Designing an antibody Fv against archaeal ribosomal protein eL33

The target is the archaeal large ribosomal subunit protein eL33: MEGIIKNYRRGRHTQNVRQAIIKVPNVKTKAQAFGLVGKKVRYTTSSGKIISGKIVDAHGDTGAVRAIFEKGLPGQAIGAKVEISE

The starting Fv, numbered sequentially along each chain: VH: QVQLVQSGAEVKKPGSSVKVSCKASGGSSIIESTSWVRQAPGQGLEWMGGIMPALGTINYAQKFQGRVTITADESTSTAYMELSSLRSEDTAVYYCARTMFLLNSDEIEVIWGQGTMVTVSS VL: DIQMTQSPSTLSASVGDRVTITCRASQSIYFLLAWYQQKPGKAPKLLIYKGKILSSGVPSRFSGSGSGTEFTLTISSLQPDDFATYYCQQELTRTRTFGGGTKVEIK

Predicted structure:
Amino acid sequence: MEGIIKNYRRGRHTQNVRQAIIKVPNVKTKAQAFGLVGKKVRYTTSSGKIISGKIVDAHGDTGAVRAIFEKGLPGQAIGAKVEISE
Amino acid sequence: QVQLVQSGAEVKKPGSSVKVSCKASGGSSIIESTSWVRQAPGQGLEWMGGIMPALGTINYAQKFQGRVTITADESTSTAYMELSSLRSEDTAVYYCARTMFLLNSDEIEVIWGQGTMVTVSS
Amino acid sequence: DIQMTQSPSTLSASVGDRVTITCRASQSIYFLLAWYQQKPGKAPKLLIYKGKILSSGVPSRFSGSGSGTEFTLTISSLQPDDFATYYCQQELTRTRTFGGGTKVEIK
Repeated sequence: MEGIIKNYRRGRHTQNVRQAIIKVPNVKTKAQAFGLVGKKVRYTTSSGKIISGKIVDAHGDTGAVRAIFEKGLPGQAIGAKVEISE
Repeated sequence: QVQLVQSGAEVKKPGSSVKVSCKASGGSSIIESTSWVRQAPGQGLEWMGGIMPALGTINYAQKFQGRVTITADESTSTAYMELSSLRSEDTAVYYCARTMFLLNSDEIEVIWGQGTMVTVSS
Repeated sequence: DIQMTQSPSTLSASVGDRVTITCRASQSIYFLLAWYQQKPGKAPKLLIYKGKILSSGVPSRFSGSGSGTEFTLTISSLQPDDFATYYCQQELTRTRTFGGGTKVEIK
């Protein structure tokens, strides 16, 4: 399935871009979001390189999720699609 | 293979504090969270709190709020739990448990340390 | 904090028996429940998470069911290795909560 990166989660006065908030179509409740915890996510850069991560938590009550990537995401990642494993 | 090794047993007087460490070794994981769970002799499991450093989140059970401090040092893969104002009813085995988010699957793995006996007596 | 009530507190069973352990939450936790097994002198071991997903290496005789406020752990045919204490834990709120435990003893 696919999701959309909505924003980065920042640390204090740092650009720690390994954490992202992802909105997943048809995932609308907190319980559905928790169902995605543990799933792999993949962001593909413009050069075709893949940055992998994991869904680790729900975000809010409307179905968004928090993911942690193995490396920092580039600035262009906001609004981009990510692949979520089934 | 990841193993969790906790610091050794401690004997403490009432009113003092204890700090228990939990170090991960072996294998690798990008993402983990650590929970602290205690078990008094002959009793059930009691969740105390947890930390996920990559999200910057720390949560404490209401019973322990104000007495427990949980921290982590990602560079050494070590988490810490400090419990203050100790009382005799804090005598228990203290466990750390780590939730590991595995890169190669959608599975979650939870591994536990060996436990640390903390005895609070006069 | 969400209260978790397990029943029974203790049960006696024989090898080969079907064993059922119940966990009830004080409010809906949807499907967000874990089951742990603990043997004397050992750390707990995760059996099931998200109500029904078996942790890696857990035998298929273990299964979880339920949602909302009522959950069940079932051992379809009890083996000698299954005599232990079992705990449920809710996974919904920031403050995880364990049930009181169910000790499964040899009859």

Every structure and outcome here is a computed prediction, and none is a laboratory measurement.

What happens with heavy-chain Phe101→Leu and light-chain Tyr30→Phe? Phe101, in CDR-H3, lies against target Val37, Gly38, Lys54 and Val56, while Tyr30, in CDR-L1, touches target Ala31.

Prediction: The pair scores far below the starting design, with no reliable pose. The ring at 101 or the tyrosine hydroxyl may matter.

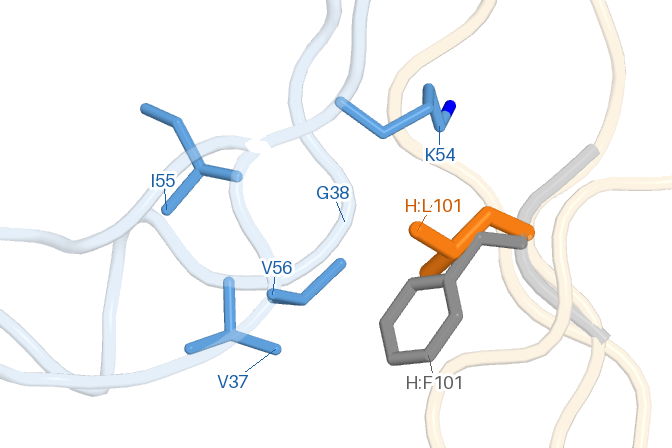
Heavy-chain Phe101→Leu on the earlier pose, with the old side chain gray, the new one orange, and target residues including Val37, Lys54 and Val56 blue. These views use one predicted model apiece and draw its polar contacts as dashes; only those that persist from model to model count as bonds in the text.

What about heavy-chain Leu103→Phe with light-chain Leu32→Arg? Leu103 grazes target Lys40 and Glu70, and Leu32 rests on target Phe34.

Prediction: This variant underperforms the start in silico, and its placement is uncertain. A charge may be a poor replacement for leucine's nonpolar contact.

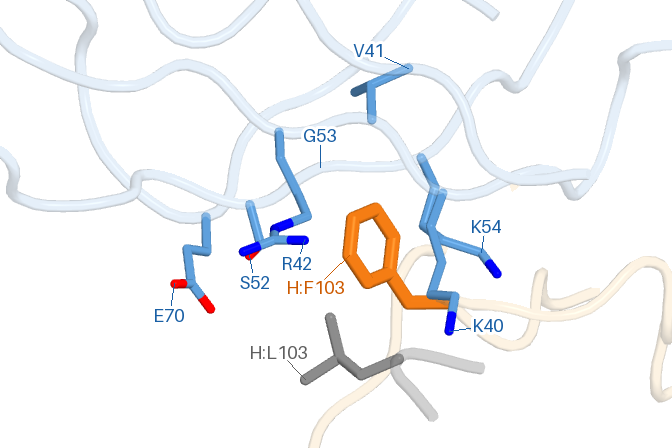
Heavy-chain Leu103→Phe on the earlier pose, near target Lys40 and Glu70.

How do heavy-chain Ile30→Ser, Ala54→Val and Leu103→Gly fare with light-chain Tyr30→Ala? Ile30 touches target Glu70, and Ala54 meets target Ile68 while its backbone hydrogen-bonds to Gln19. Leu103 skims target Lys40 and Glu70, and Tyr30 covers target Ala31.

Prediction: They are predicted to destabilize the complex greatly, and no clear pose emerges. Three side chains shrink, plausibly giving up too much packing.

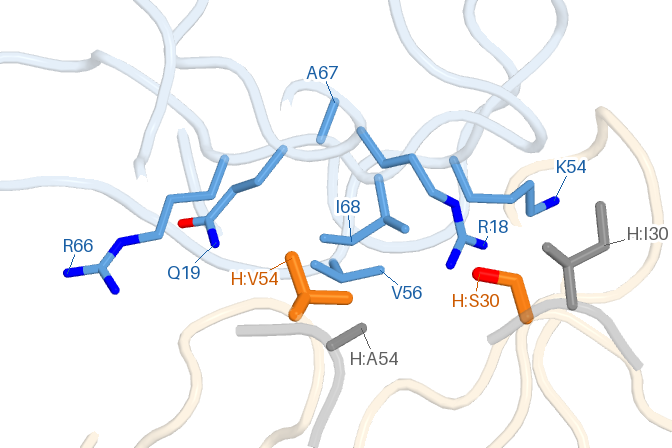
Heavy-chain Ala54→Val and Ile30→Ser on the earlier pose, near target Gln19 and Ile68.

What follows from heavy-chain Leu102→Thr and light-chain Phe31→Tyr? Leu102 makes a backbone hydrogen bond to target Lys54, and Phe31 lies on the target helix at Ala31 and Gly35.

Prediction: The design scores far below the start and cannot be placed reliably. Threonine might reshape the loop, or the tyrosine hydroxyl might crowd the helix.

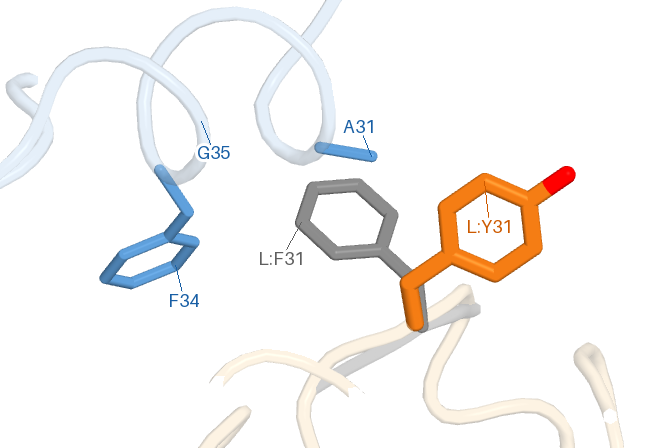
Light-chain Phe31→Tyr on the earlier pose, beside target Ala31, Phe34 and Gly35.

What of heavy-chain Ile31→Leu, Leu55→Tyr, Phe101→Tyr and Ile108→Phe together? Ile31 touches target Lys54 and Ile68, and Leu55 meets target Gln19, Val56, Arg66 and Ile68. Phe101 and Ile108 share target Val37 and Gly38.

Prediction: The set underperforms badly in silico, without a dependable pose. Three larger side chains may overfill the space along the target's strands.

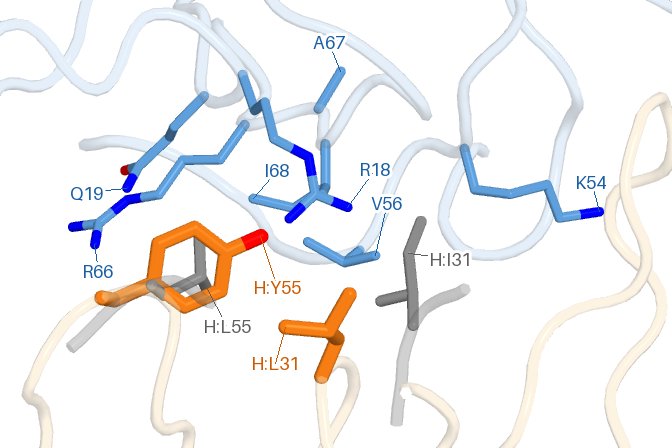
Heavy-chain Leu55→Tyr and Ile31→Leu on the earlier pose, near target Val56, Arg66 and Ile68.

How does the target helix take light-chain Phe31→Ile and Leu32→Trp? The original pair covers its Ala31, Phe34 and Gly35.

Prediction: Strong destabilization is predicted, with no settled arrangement. The helix may be sensitive to where the aromatic bulk sits.

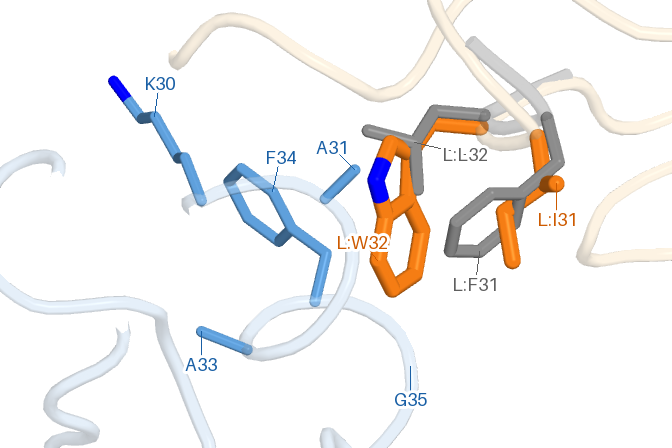
Light-chain Leu32→Trp and Phe31→Ile on the earlier pose, beside target Ala31, Phe34 and Gly35.

What do heavy-chain Ile30→Asp and Thr34→Asp do in CDR-H1? Ile30 leans on target Glu70, whereas Thr34 has no lasting target contact.

Prediction: The pair outperforms the start in silico and becomes the running best. Neither aspartate holds a steady contact here, so contacts do not explain the gain. Negative charge may complement this lysine- and arginine-rich surface.

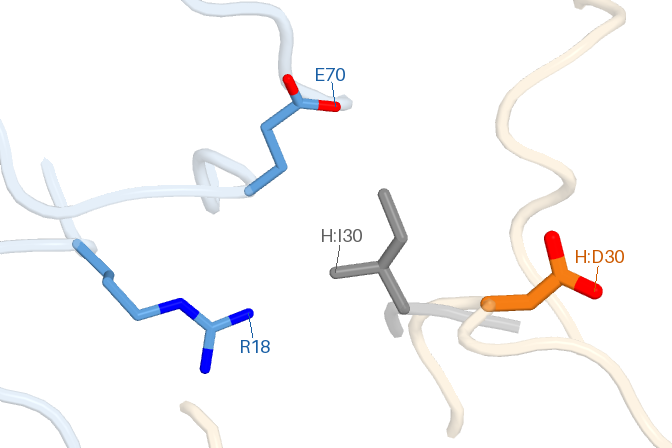
Heavy-chain Ile30→Asp with target Arg18 and Glu70.

Where do heavy-chain Ala54→Arg and Asp106→Leu lead? Ala54 touches target Ile68. Asp106 lies against target Lys39 and hydrogen-bonds to Ser85 and the Lys40 backbone.

Prediction: The result scores far below the running best, its pose unresolved. Leucine's side chain cannot make those hydrogen bonds, and arginine may be too large at 54.

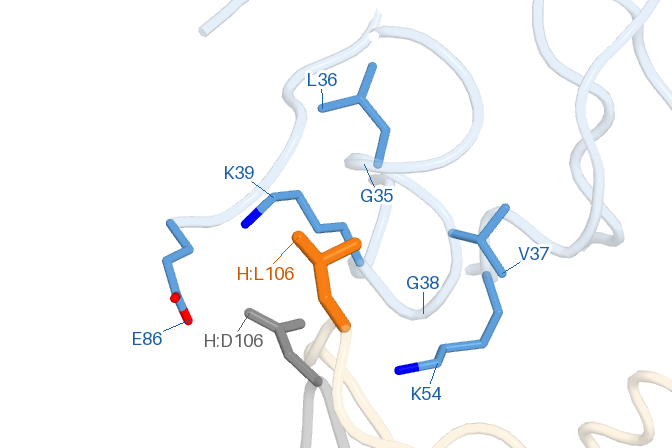
Heavy-chain Asp106→Leu on the earlier pose, near target Lys39 and Glu86.

And heavy-chain Asp106→Tyr with light-chain Phe31→Ser? Asp106 has those same partners, and Phe31 now spans target Ala31, Phe34 and Gly35.

Prediction: This step is predicted to destabilize the complex. Tyr106 only brushes target Lys54, and Ser31 lets go of the helix. New contacts elsewhere, such as heavy-chain Leu55 on target Asp57, apparently fail to compensate.

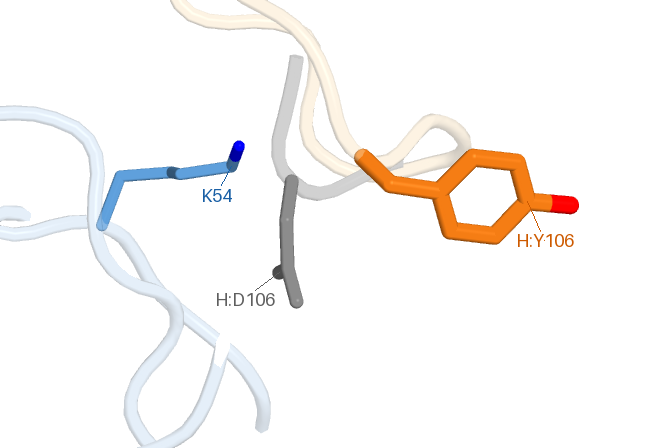
Heavy-chain Asp106→Tyr near target Lys54, with the old binder overlaid on the new pose.

What comes of heavy-chain Ala54→Gly, Ser105→Thr and Asp106→Asn? Ala54 meets target Ile68, the Ser105 backbone bonds to target Lys54, and Asp106 engages target Lys39, Lys40 and Ser85.

Prediction: The trio scores far below the running best. The substitutions are chemically modest, and without a trustworthy pose, contacts offer no explanation.

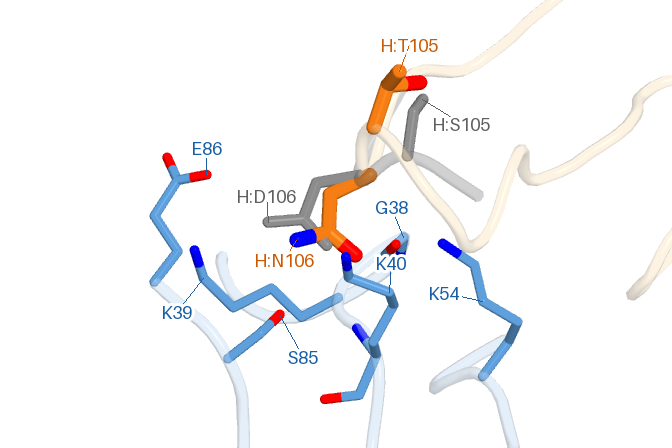
Heavy-chain Asp106→Asn and Ser105→Thr on the earlier pose, near target Lys40, Lys54 and Ser85.

How about heavy-chain Phe101→Ile with light-chain Lys50→Glu? Phe101 covers target Val37, Lys54 and Val56. Lys50, in CDR-L2, hydrogen-bonds to the target backbone at Gly35 and Val37.

Prediction: In silico, the pair underperforms by a wide margin and finds no convincing pose. Glutamate cannot donate lysine's hydrogen bonds, and losing the ring at 101 may again contribute.

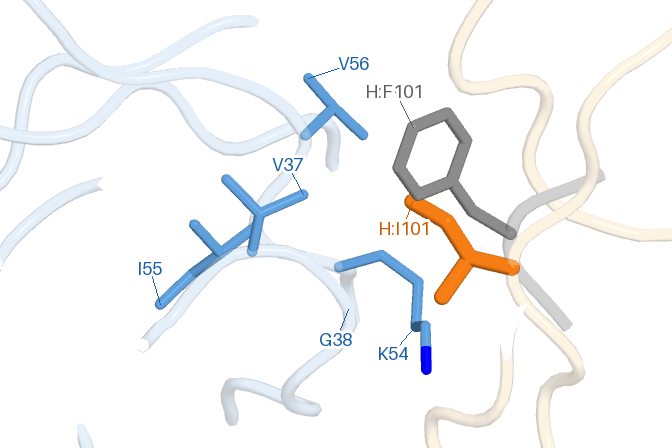
Heavy-chain Phe101→Ile on the earlier pose, against target Val37, Lys54 and Val56.

What if heavy-chain Ala54→Gly and Asp106→Asn come with Leu102→Pro? Ala54 touches target Ile68, Asp106 meets target Lys39, Lys40 and Ser85, and the Leu102 backbone bonds to target Lys54.

Prediction: This combination is predicted to stabilize the complex, and all three substitutions carry forward. Gly54 makes a backbone hydrogen bond to target Gln19, Pro102 keeps the bond to target Lys54, and Asn106 retains aspartate's partners while adding the target Glu86 backbone. Since Gly54 and Asn106 fare poorly alongside Thr105 and Leu102, context seems important, perhaps because proline stiffens CDR-H3.

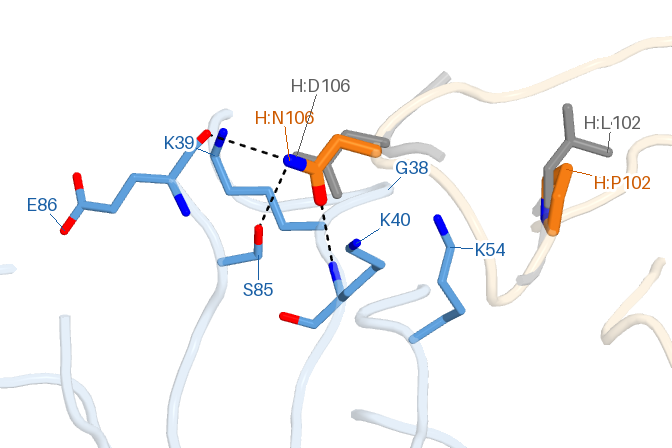
Heavy-chain Asp106→Asn and Leu102→Pro with target Lys40, Lys54, Ser85 and Glu86.

What do heavy-chain Met52→Ile, Thr57→Ser, Met100→Leu and Ser105→Thr bring? Met52 just reaches target Asp57, the Ser105 backbone bonds to target Lys54, and the other two lack steady target contacts.

Prediction: The design scores above the running best and replaces it. Ile52 settles against target Asp57, and Thr105 keeps the backbone bond. Light-chain packing shifts partly from target Phe34 toward Ala31 and Gly35. A closer fit may help, though no single substitution can claim the gain.

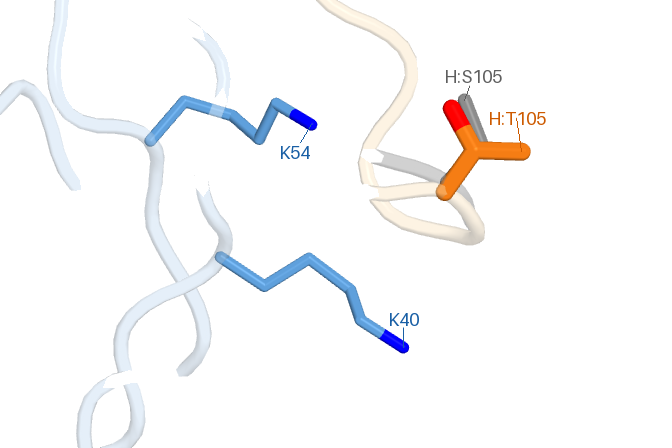
Heavy-chain Ser105→Thr with target Lys40 and Lys54.

What is the effect of heavy-chain Ser29→Glu and Thr99→Gln, in CDR-H1 and CDR-H3? Neither original residue steadily touches the target.

Prediction: They are predicted to destabilize the complex sharply. Neither new residue engages the target, but heavy-chain Leu103 and Asn106 lose packing on target Ser52 and Ser85, while heavy-chain Ile108 gains target Val37 and Gly38. This suggests an indirect shift in CDR-H3.

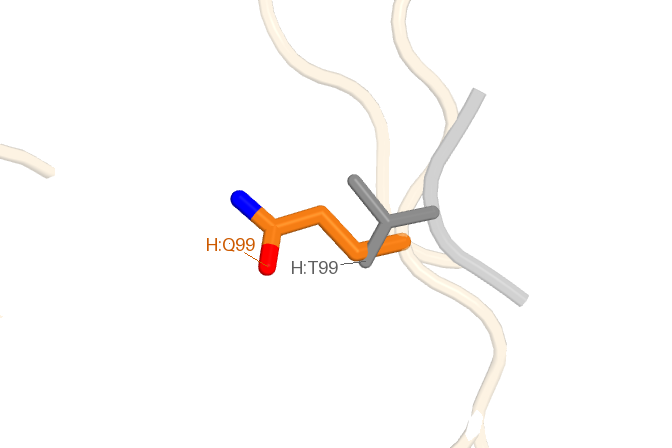
Heavy-chain Thr99→Gln, with no target residue close enough to draw.

What is the effect of heavy-chain Glu32→Tyr and light-chain Lys52→Ser, in CDR-H1 and CDR-L2? These positions also lack steady target contacts.

Prediction: The pair outperforms the running best in silico, and both substitutions stay. No new contact accounts for this; the loops may simply be better supported.

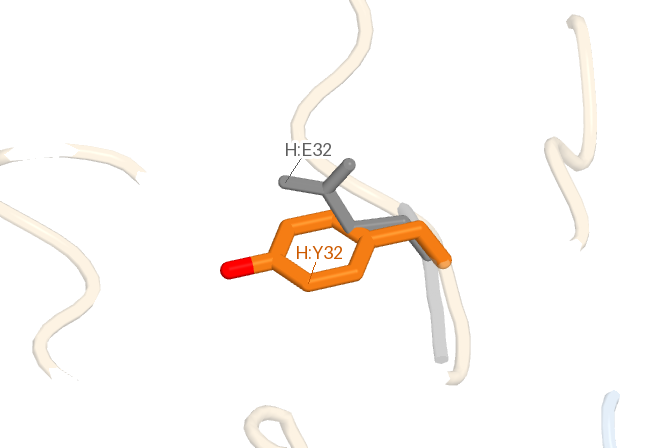
Heavy-chain Glu32→Tyr, with no target residue near enough to show.

How do light-chain Leu92→Val and Arg94→Ser play out in CDR-L3? Leu92 touches target Ala31. Arg94 forms a salt bridge with target Asp57 and bonds to the Ala58 backbone, close to the target's positive Lys30 and Arg66.

Prediction: The variant scores about level with the running best and is not kept. Val92 still meets target Ala31, while Ser94 only grazes target Lys30 and Phe34. Lost attraction and relieved repulsion may cancel.

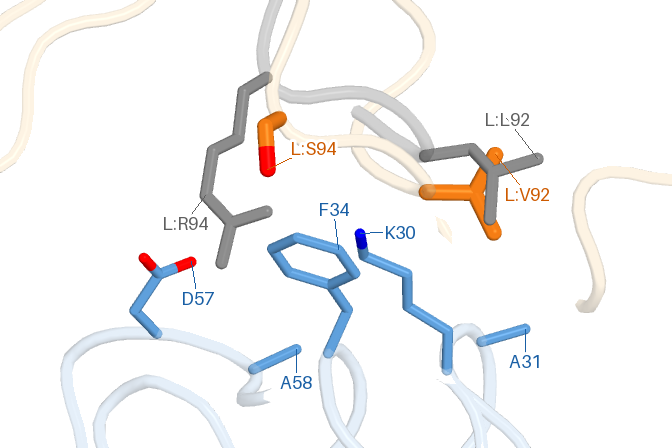
Light-chain Arg94→Ser and Leu92→Val with target Lys30, Ala31 and Asp57.

What results from heavy-chain Pro102→Glu and Leu103→Phe? The Pro102 backbone bonds to target Lys54, and Leu103 rests on target Ser52, Gly53, Lys54 and Glu70.

Prediction: This step scores far below the running best. Phe103 trades target Ser52 for Ile68, Glu102 holds no steady contact, and the bond from heavy-chain Gly54 to target Gln19 disappears. Losing proline may loosen the loop, or phenylalanine, present in an earlier setback too, may displace it.

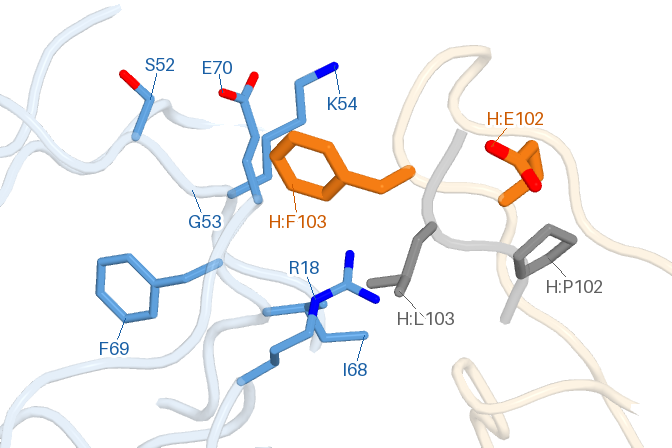
Heavy-chain Leu103→Phe and Pro102→Glu near target Lys54, Ile68 and Glu70, with the old binder overlaid on the new pose.

The overall best carries heavy-chain Asp30, Tyr32, Asp34, Ile52, Gly54, Ser57, Leu100, Pro102, Thr105 and Asn106, plus light-chain Ser52. It scores far above the start, with a confidently predicted interface.

Its sequence is: VH: QVQLVQSGAEVKKPGSSVKVSCKASGGSSDIYSDSWVRQAPGQGLEWMGGIIPGLGSINYAQKFQGRVTITADESTSTAYMELSSLRSEDTAVYYCARTLFPLNTNEIEVIWGQGTMVTVSS VL: DIQMTQSPSTLSASVGDRVTITCRASQSIYFLLAWYQQKPGKAPKLLIYKGSILSSGVPSRFSGSGSGTEFTLTISSLQPDDFATYYCQQELTRTRTFGGGTKVEIK

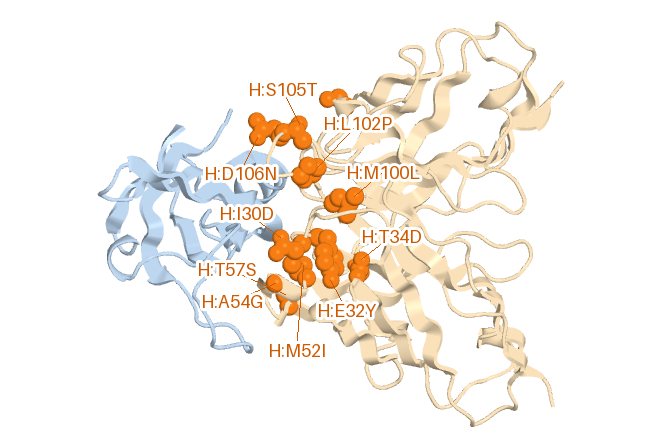
The final complex, with the target pale blue, the binder pale orange and side chains that differ from the start as orange spheres.

So what does this target want? The predictions favor a CDR-H3 that holds target Lys54 through backbone hydrogen bonds from heavy-chain Pro102 and Thr105, with aromatic Phe101 and aliphatic Leu103 alongside and a compact polar residue at 106 bonding to the target Lys40 backbone. They also favor aliphatic heavy-chain Ile31 and Leu55 over target Ile68, and a tiny heavy-chain residue 54 beside target Gln19. In the final model, heavy-chain Asp30 forms a salt bridge with target Arg18.

On the light chain, they favor keeping aromatic Tyr30 and Phe31 and aliphatic Leu32 on the target helix, with Lys50 donating hydrogen bonds to the target backbone. Light-chain positions 92 and 94 seem more tolerant. The predictions disfavor combinations that enlarge the packed residues, put a bulky side chain at heavy-chain 106 or reverse the charge at light-chain 50. Because every step changes several residues, each preference is an inference that may depend on its neighbours.